# A nanobody against a Methanosphaera STAS domain-containing protein

The starting design was a 124-residue nanobody set against two helices and the connecting loop of a STAS domain-containing protein from Methanosphaera. All structures here were predicted, and the binding outcomes were computed from them rather than measured.

Target, possibly one domain of the full protein: MVKELEVVNIIPRILSIGEIAKELFKEINKISDNEIILNFKGVEYMCVSFAQEYGHQKKLSKKKITETNISKENENLLNLSKNLYIY

Starting binder: QVQLQESGGGLVQAGGSLRLSCAASEHTDSIKKTGWFRQAPGKEREFVAAIFSSNGSTYYADSVKGRFTISRDNAKRTQYLQMSSLKPEDTAVYYCAASDSYLTPYRPEYFDYWGQGTQVTVSS

Computed backbone of the complex, before any changes:
């Protein structure tokens, strides 16, 4: 089954540190559905450290994660984080 | 275990101001966010404002933006809600809350510690 989640119902609208991404995926992993649509409507800001940790957590997840309603700026940030070195 | 105690509530005329305080019983290294909720009679508890300890980011309900300011005094383990331009609709019991997580501040279920509440009454 596919489940859609509005991320601002789970995490803040200002995504200012990577730990927020860790906490987001902890909540996602509690859900039994294997396909998750993360709806980014309402996100006001995303920093590099969040984007990097998000990409890391997404790679670790066994779920199929799809993003919707991402601003072009934040989409570019997520794409850039896929190509950065991650500790 | 963190204990929270509100103070500063009372009766005020519309257009007036109040400052609510929330003191924590002990040092709070694990606390990631603190905030305020309110509950009017017969209504559900609703979000008012929050502040995150990491960078001081603040969040406000649309109904209070521009009128309320949340702040924190780390040395005193105290947070404040400065309320200005008060309206009768702001009448409620105000609760201080805190949490060990960075999850959304808009939902009361994401807060772990709660005060007992302080009454704010705004007369017309």

Residues are numbered sequentially along each chain, not by an antibody scheme. In the binder's CDR3, Y102 and L103 lay against the target helix bearing E23, T104 paired its backbone with target I10, and P105 and Y106 met target P12 and R13. From CDR2, F52 and Y59 also rested on P12, in the target's loop.

## Round 1: Y110N

Binder Y110, in CDR3, grazed target N9, I10 and E27. With asparagine in its place, predicted binding held steady. N110 made no lasting contact, and binder L103 lost its packing against target E23. The ring apparently contributed little, and the starting design remained the parent, the best design so far.

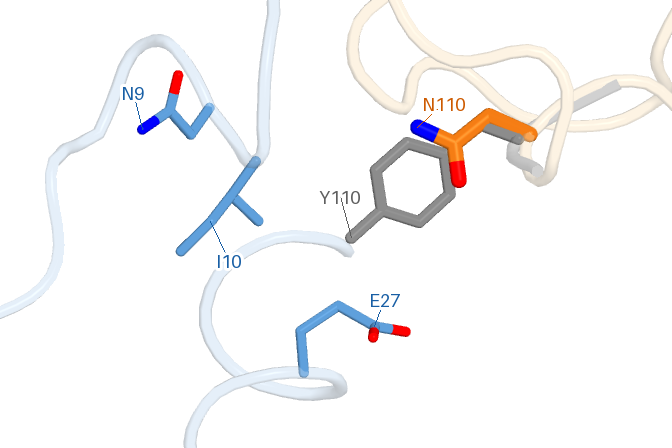
Y110N beside target N9, I10 and E27, with the old side chain gray, the new one orange and target residues blue. Dashes in these pictures mark polar contacts in a single prediction; some don't hold up in repeat predictions, and the text doesn't count them.

## Round 2: P105A

Binder P105 rested against target P12. Relative to the parent, alanine greatly weakened the predicted association and was dropped. The variant could not be placed reliably on the target. Proline restricts the backbone, so it may have held CDR3 in a shape that fitted.

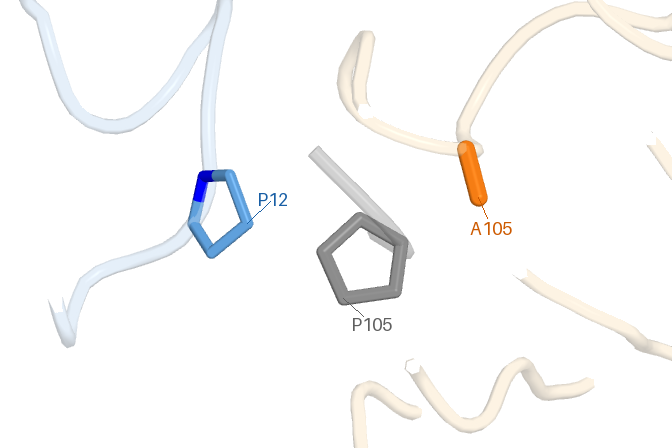
P105A in the binder, with target P12.

## Round 3: L103F

Binder L103 packed against target I10, E23 and E27, and its backbone hydrogen-bonded to E23. Phenylalanine left the modelled hold far looser, and leucine stayed. No dependable pose emerged, though a rigid ring may simply not fit where the branched chain did.

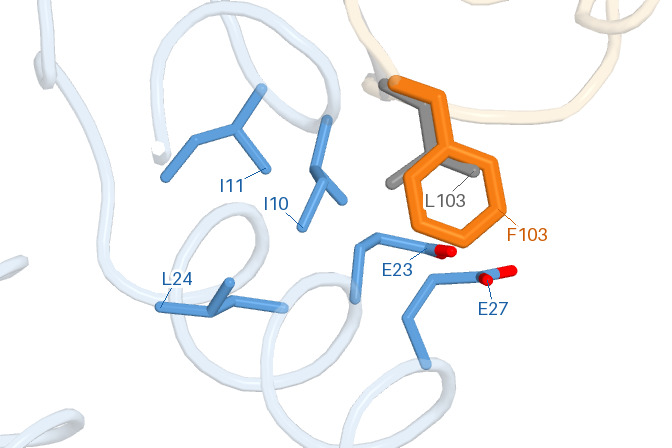
L103F among target I10, I11, E23, L24 and E27.

## Round 4: N55D

Binder N55, in CDR2, only brushed target S16. The swap to aspartate was predicted to enhance affinity and gave the new parent. D55 packed against S16 and hydrogen-bonded to it. The two side chains are nearly the same size, so the gain probably came from the carboxylate being a stronger hydrogen-bond acceptor.

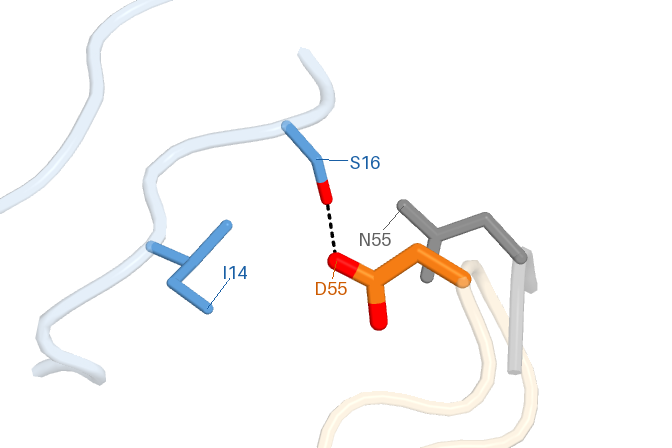
N55D beside target I14 and S16.

## Round 5: D55Y

Tyrosine next replaced binder D55, the partner of target S16. This variant was predicted to bind more loosely, and aspartate was retained. Y55 lay against target I17, and binder P105 regained packing on target P12, but these contacts apparently did not repay the lost hydrogen bond.

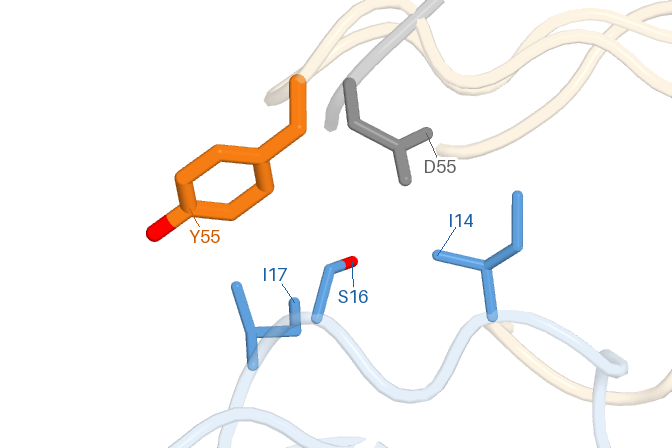
D55Y with target I14, S16 and I17.

## Round 6: L103S

Binder L103, spanning target I10, E23 and E27, was changed to serine. Computed binding worsened sharply, and the parent stood. S103 touched only E23, while neighbouring binder Y102 lost both its packing and its backbone hydrogen bond to that residue. Leucine's nonpolar bulk probably helped seat this whole stretch of CDR3.

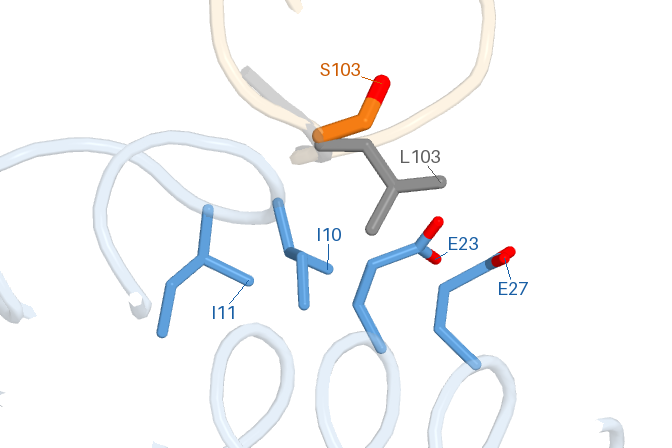
L103S with target I10, I11, E23 and E27.

## Round 7: D55W

Tryptophan took the place of binder D55, which was bonded to target S16. The modelled association weakened, and the swap was discarded. W55 packed against target S16 and I17 without the hydrogen bond, and binder Y59 lost its own bond to the backbone of target I14. The large ring may have nudged CDR2 out of position.

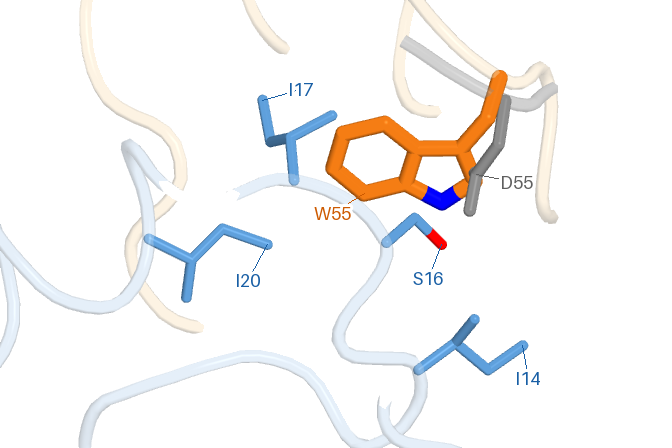
D55W near target I14, S16, I17 and I20.

## Round 8: D55S

The same aspartate, facing target S16, was shortened to serine. This left the predicted hold looser, so D55 stayed. S55 scarcely reached S16, suggesting that polarity was not enough without aspartate's reach or charge.

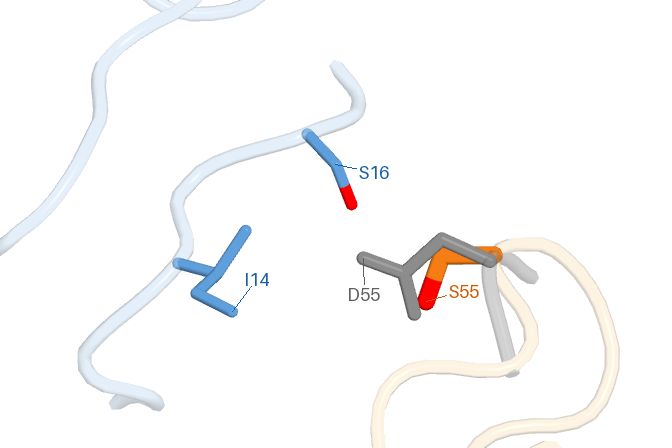
D55S next to target I14 and S16.

## Round 9: L103W

Binder L103, lodged against target I10, E23 and E27, became tryptophan. The change greatly reduced predicted affinity and was not kept. No trustworthy pose was found. Together with phenylalanine and serine, this suggested a site that needed filling but had little room to spare.

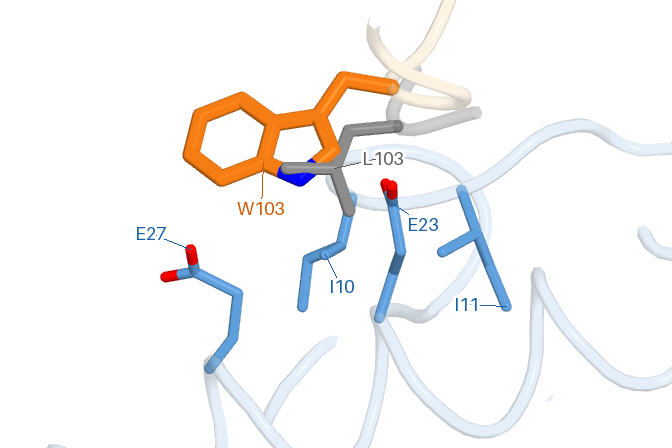
L103W among target I10, I11, E23 and E27.

## Round 10: S54L

Binder S54, in CDR2, skimmed target S16 and I17. With leucine there, the binder was expected to bind about as well as the parent, which was retained. L54 packed against I17, binder R107 bonded to the backbone of target N9, and binder Y110 settled on target I10. The added contacts brought no evident advantage.

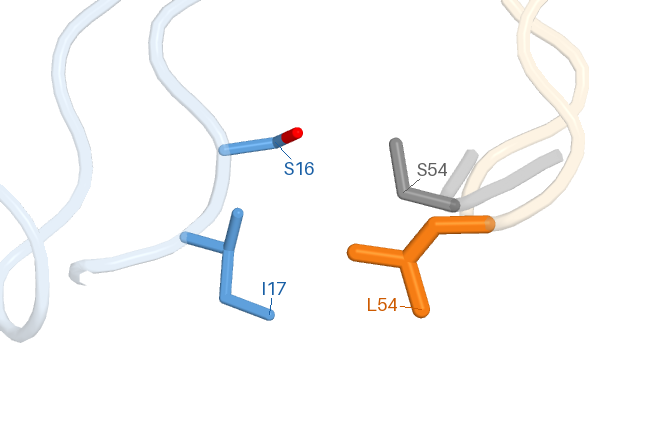
S54L beside target S16 and I17.

## Round 11: F52Y

Binder F52, whose ring lay on target P12, was swapped for tyrosine. Predicted binding improved, and Y52 joined D55 in the parent. The new ring rested on P12 as before, a common pairing between aromatics and proline. Its hydroxyl showed no bond to the target, so the contacts did not explain the gain.

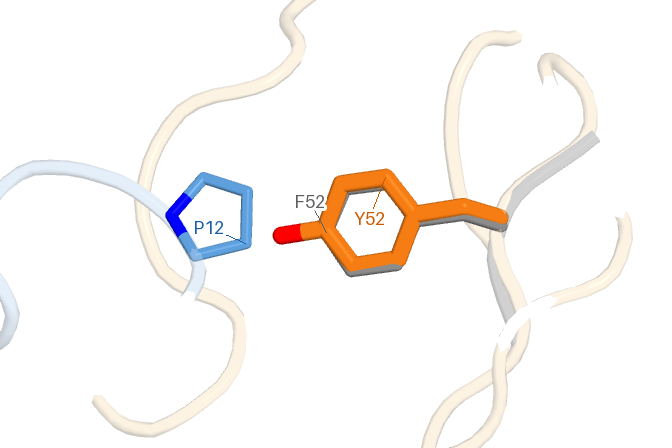
F52Y with target P12.

## Round 12: T104W

Binder T104 packed against target N9, I10 and I11 and hydrogen-bonded to the backbones of V8 and I10. Tryptophan greatly weakened the computed association, and threonine stayed. W104 kept the backbone pairing and the packing on N9 and I10, but lost V8 and I11. Binder L103 also came off target I10, although binder S101 gained a bond to target E23. Threonine's compact shape and hydroxyl probably suited so close an approach to the target's main chain.

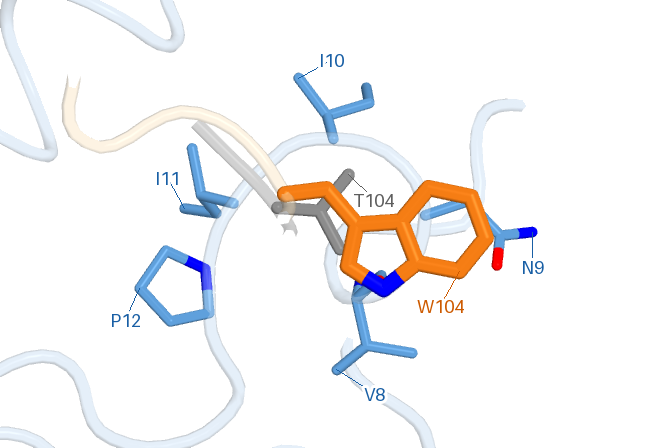
T104W along target V8, N9, I10, I11 and P12.

## Round 13: S101N

Binder S101, in CDR3, made glancing contact with target E23. Asparagine left the modelled hold tighter and was carried forward with Y52 and D55. N101 still only grazed E23, while binder R107 gained a hydrogen bond to the backbone of target N9. An indirect effect on the loop is possible, but that bond had also appeared with S54L without benefit, so the cause remained uncertain.

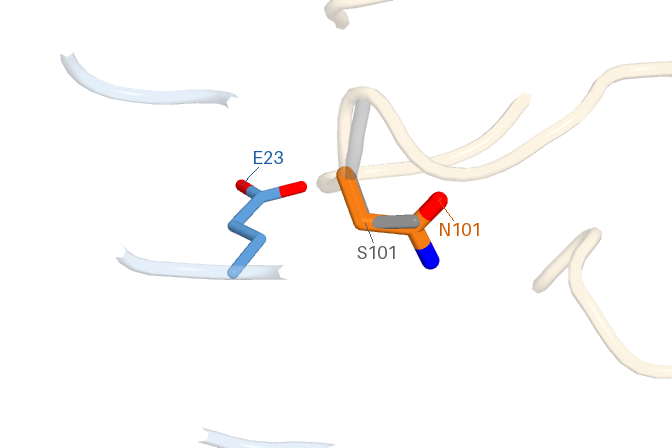
S101N near target E23.

## Round 14: Y59L

Binder Y59 lay across target P12 and R13 and hydrogen-bonded to the backbone of I14. Leucine caused a large fall in predicted affinity and was set aside. L59 kept no stable contact with the target, presumably because it was too short to replace the ring and had no hydroxyl to offer.

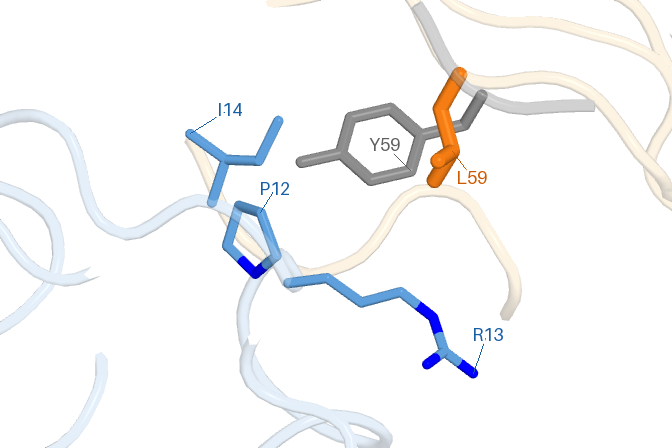
Y59L with target P12, R13 and I14.

## Round 15: D55N

Binder D55, still bonded to target S16, was returned to the original asparagine. The variant was expected to bind more loosely, and the parent was unchanged. N55 merely brushed target I14 and S16. This mirrored round 4 and suggested that the carboxylate still mattered with Y52 and N101 present.

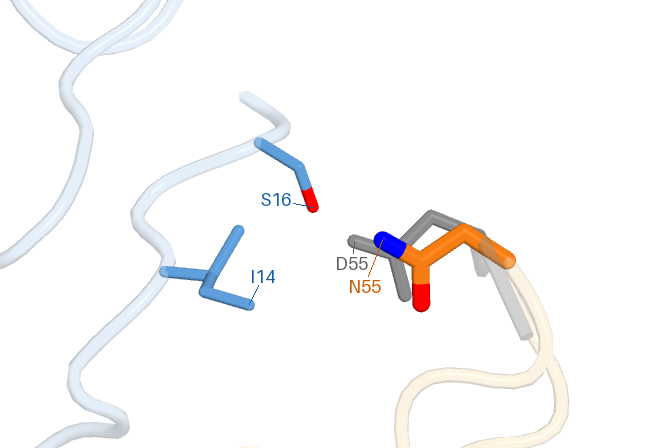
D55N beside target I14 and S16.

## Round 16: Y52R

Arginine replaced binder Y52, which covered target P12. Computed binding became much worse, and tyrosine was kept. R52 hydrogen-bonded to target S16 and the backbone of I14, but gave up P12, and binder Y59 lost its bond to I14. Arginine may have competed with Y59 for that backbone while removing a useful flat surface.

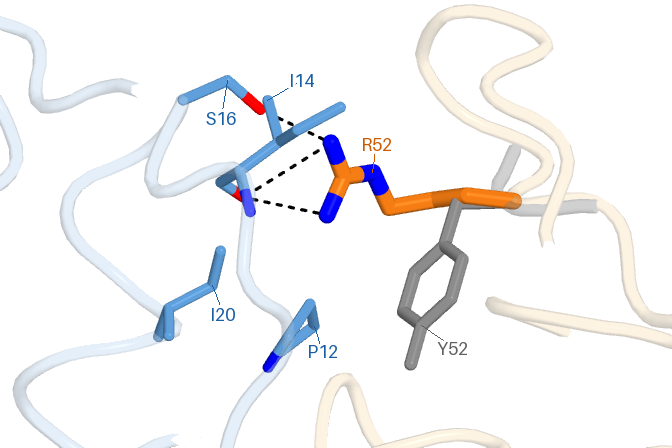
Y52R among target P12, I14, S16 and I20.

## Round 17: N101Y

Binder N101, at the edge of target E23, was changed to tyrosine. Relative to the parent, the predicted association weakened, so asparagine remained. Y101 packed against E23, and the contacts gave no clear reason for the loss. One possibility is that the ring screened the carboxylate from water without supplying a hydrogen bond.

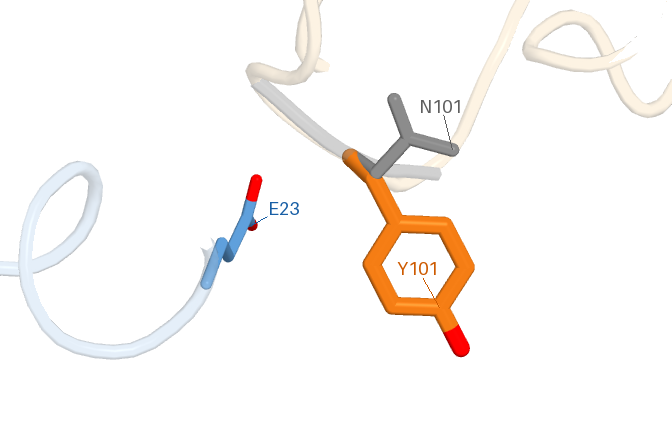
N101Y next to target E23.

## Round 18: Y59F

Binder Y59 packed against target P12 and R13 and bonded to the backbone of I14. Phenylalanine, which removes only the hydroxyl, left the predicted hold looser and was not adopted. F59 touched all three residues but made no hydrogen bond. The loss was smaller than with leucine, suggesting that ring and hydroxyl each contributed.

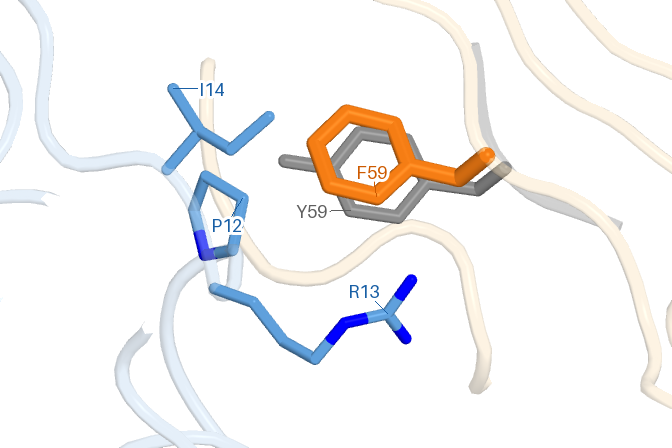
Y59F beside target P12, R13 and I14.

## The final design: F52Y, N55D and S101N

The best design was the parent established in round 13. It was predicted to bind far better than the start, with a confidently modelled interface.

Final binder: QVQLQESGGGLVQAGGSLRLSCAASEHTDSIKKTGWFRQAPGKEREFVAAIYSSDGSTYYADSVKGRFTISRDNAKRTQYLQMSSLKPEDTAVYYCAASDNYLTPYRPEYFDYWGQGTQVTVSS

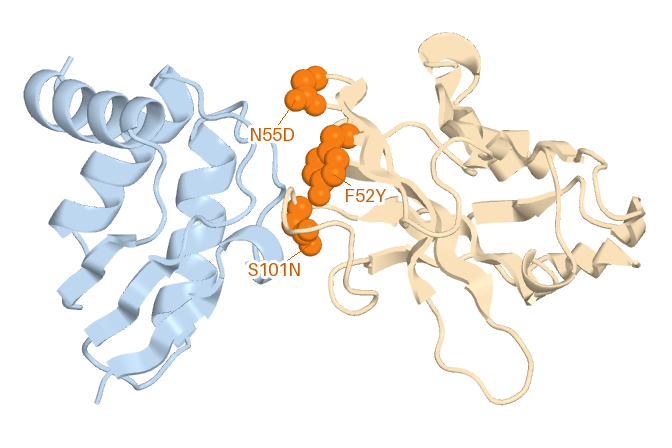
The whole final complex, with the target pale blue, the binder pale orange and the side chains changed by F52Y, N55D and S101N as orange spheres.

## What the predictions favor

Along the target's helices, the predictions favored a closely fitted CDR3. Binder position 103 was best served by leucine, a medium aliphatic side chain against target I10, E23 and E27. Position 104 suited a compact threonine bonded to the target's backbone, and 105 preferred proline to alanine. Binder Y102 covered target I17, E19, I20 and E23, while Y106 and R107 bonded to target R13 and N9, though none of these three was varied. Asparagine was preferred at binder position 101, for unclear reasons.

Along the target's loop, the predictions favored tyrosines at binder positions 52 and 59 around target P12, the latter also bonding to the backbone of I14, and aspartate at 55 to pair with target S16. Binder positions 54 and 110 each tolerated the one swap tried.

The changes to avoid were aromatic rings at binder positions 55, 101, 103 and 104, serine at 103, neutral polar substitutes at 55, and loss of the ring at 52 or of the ring or hydroxyl at 59. New contacts did not improve predicted binding when they came at the expense of these close fits and hydrogen bonds.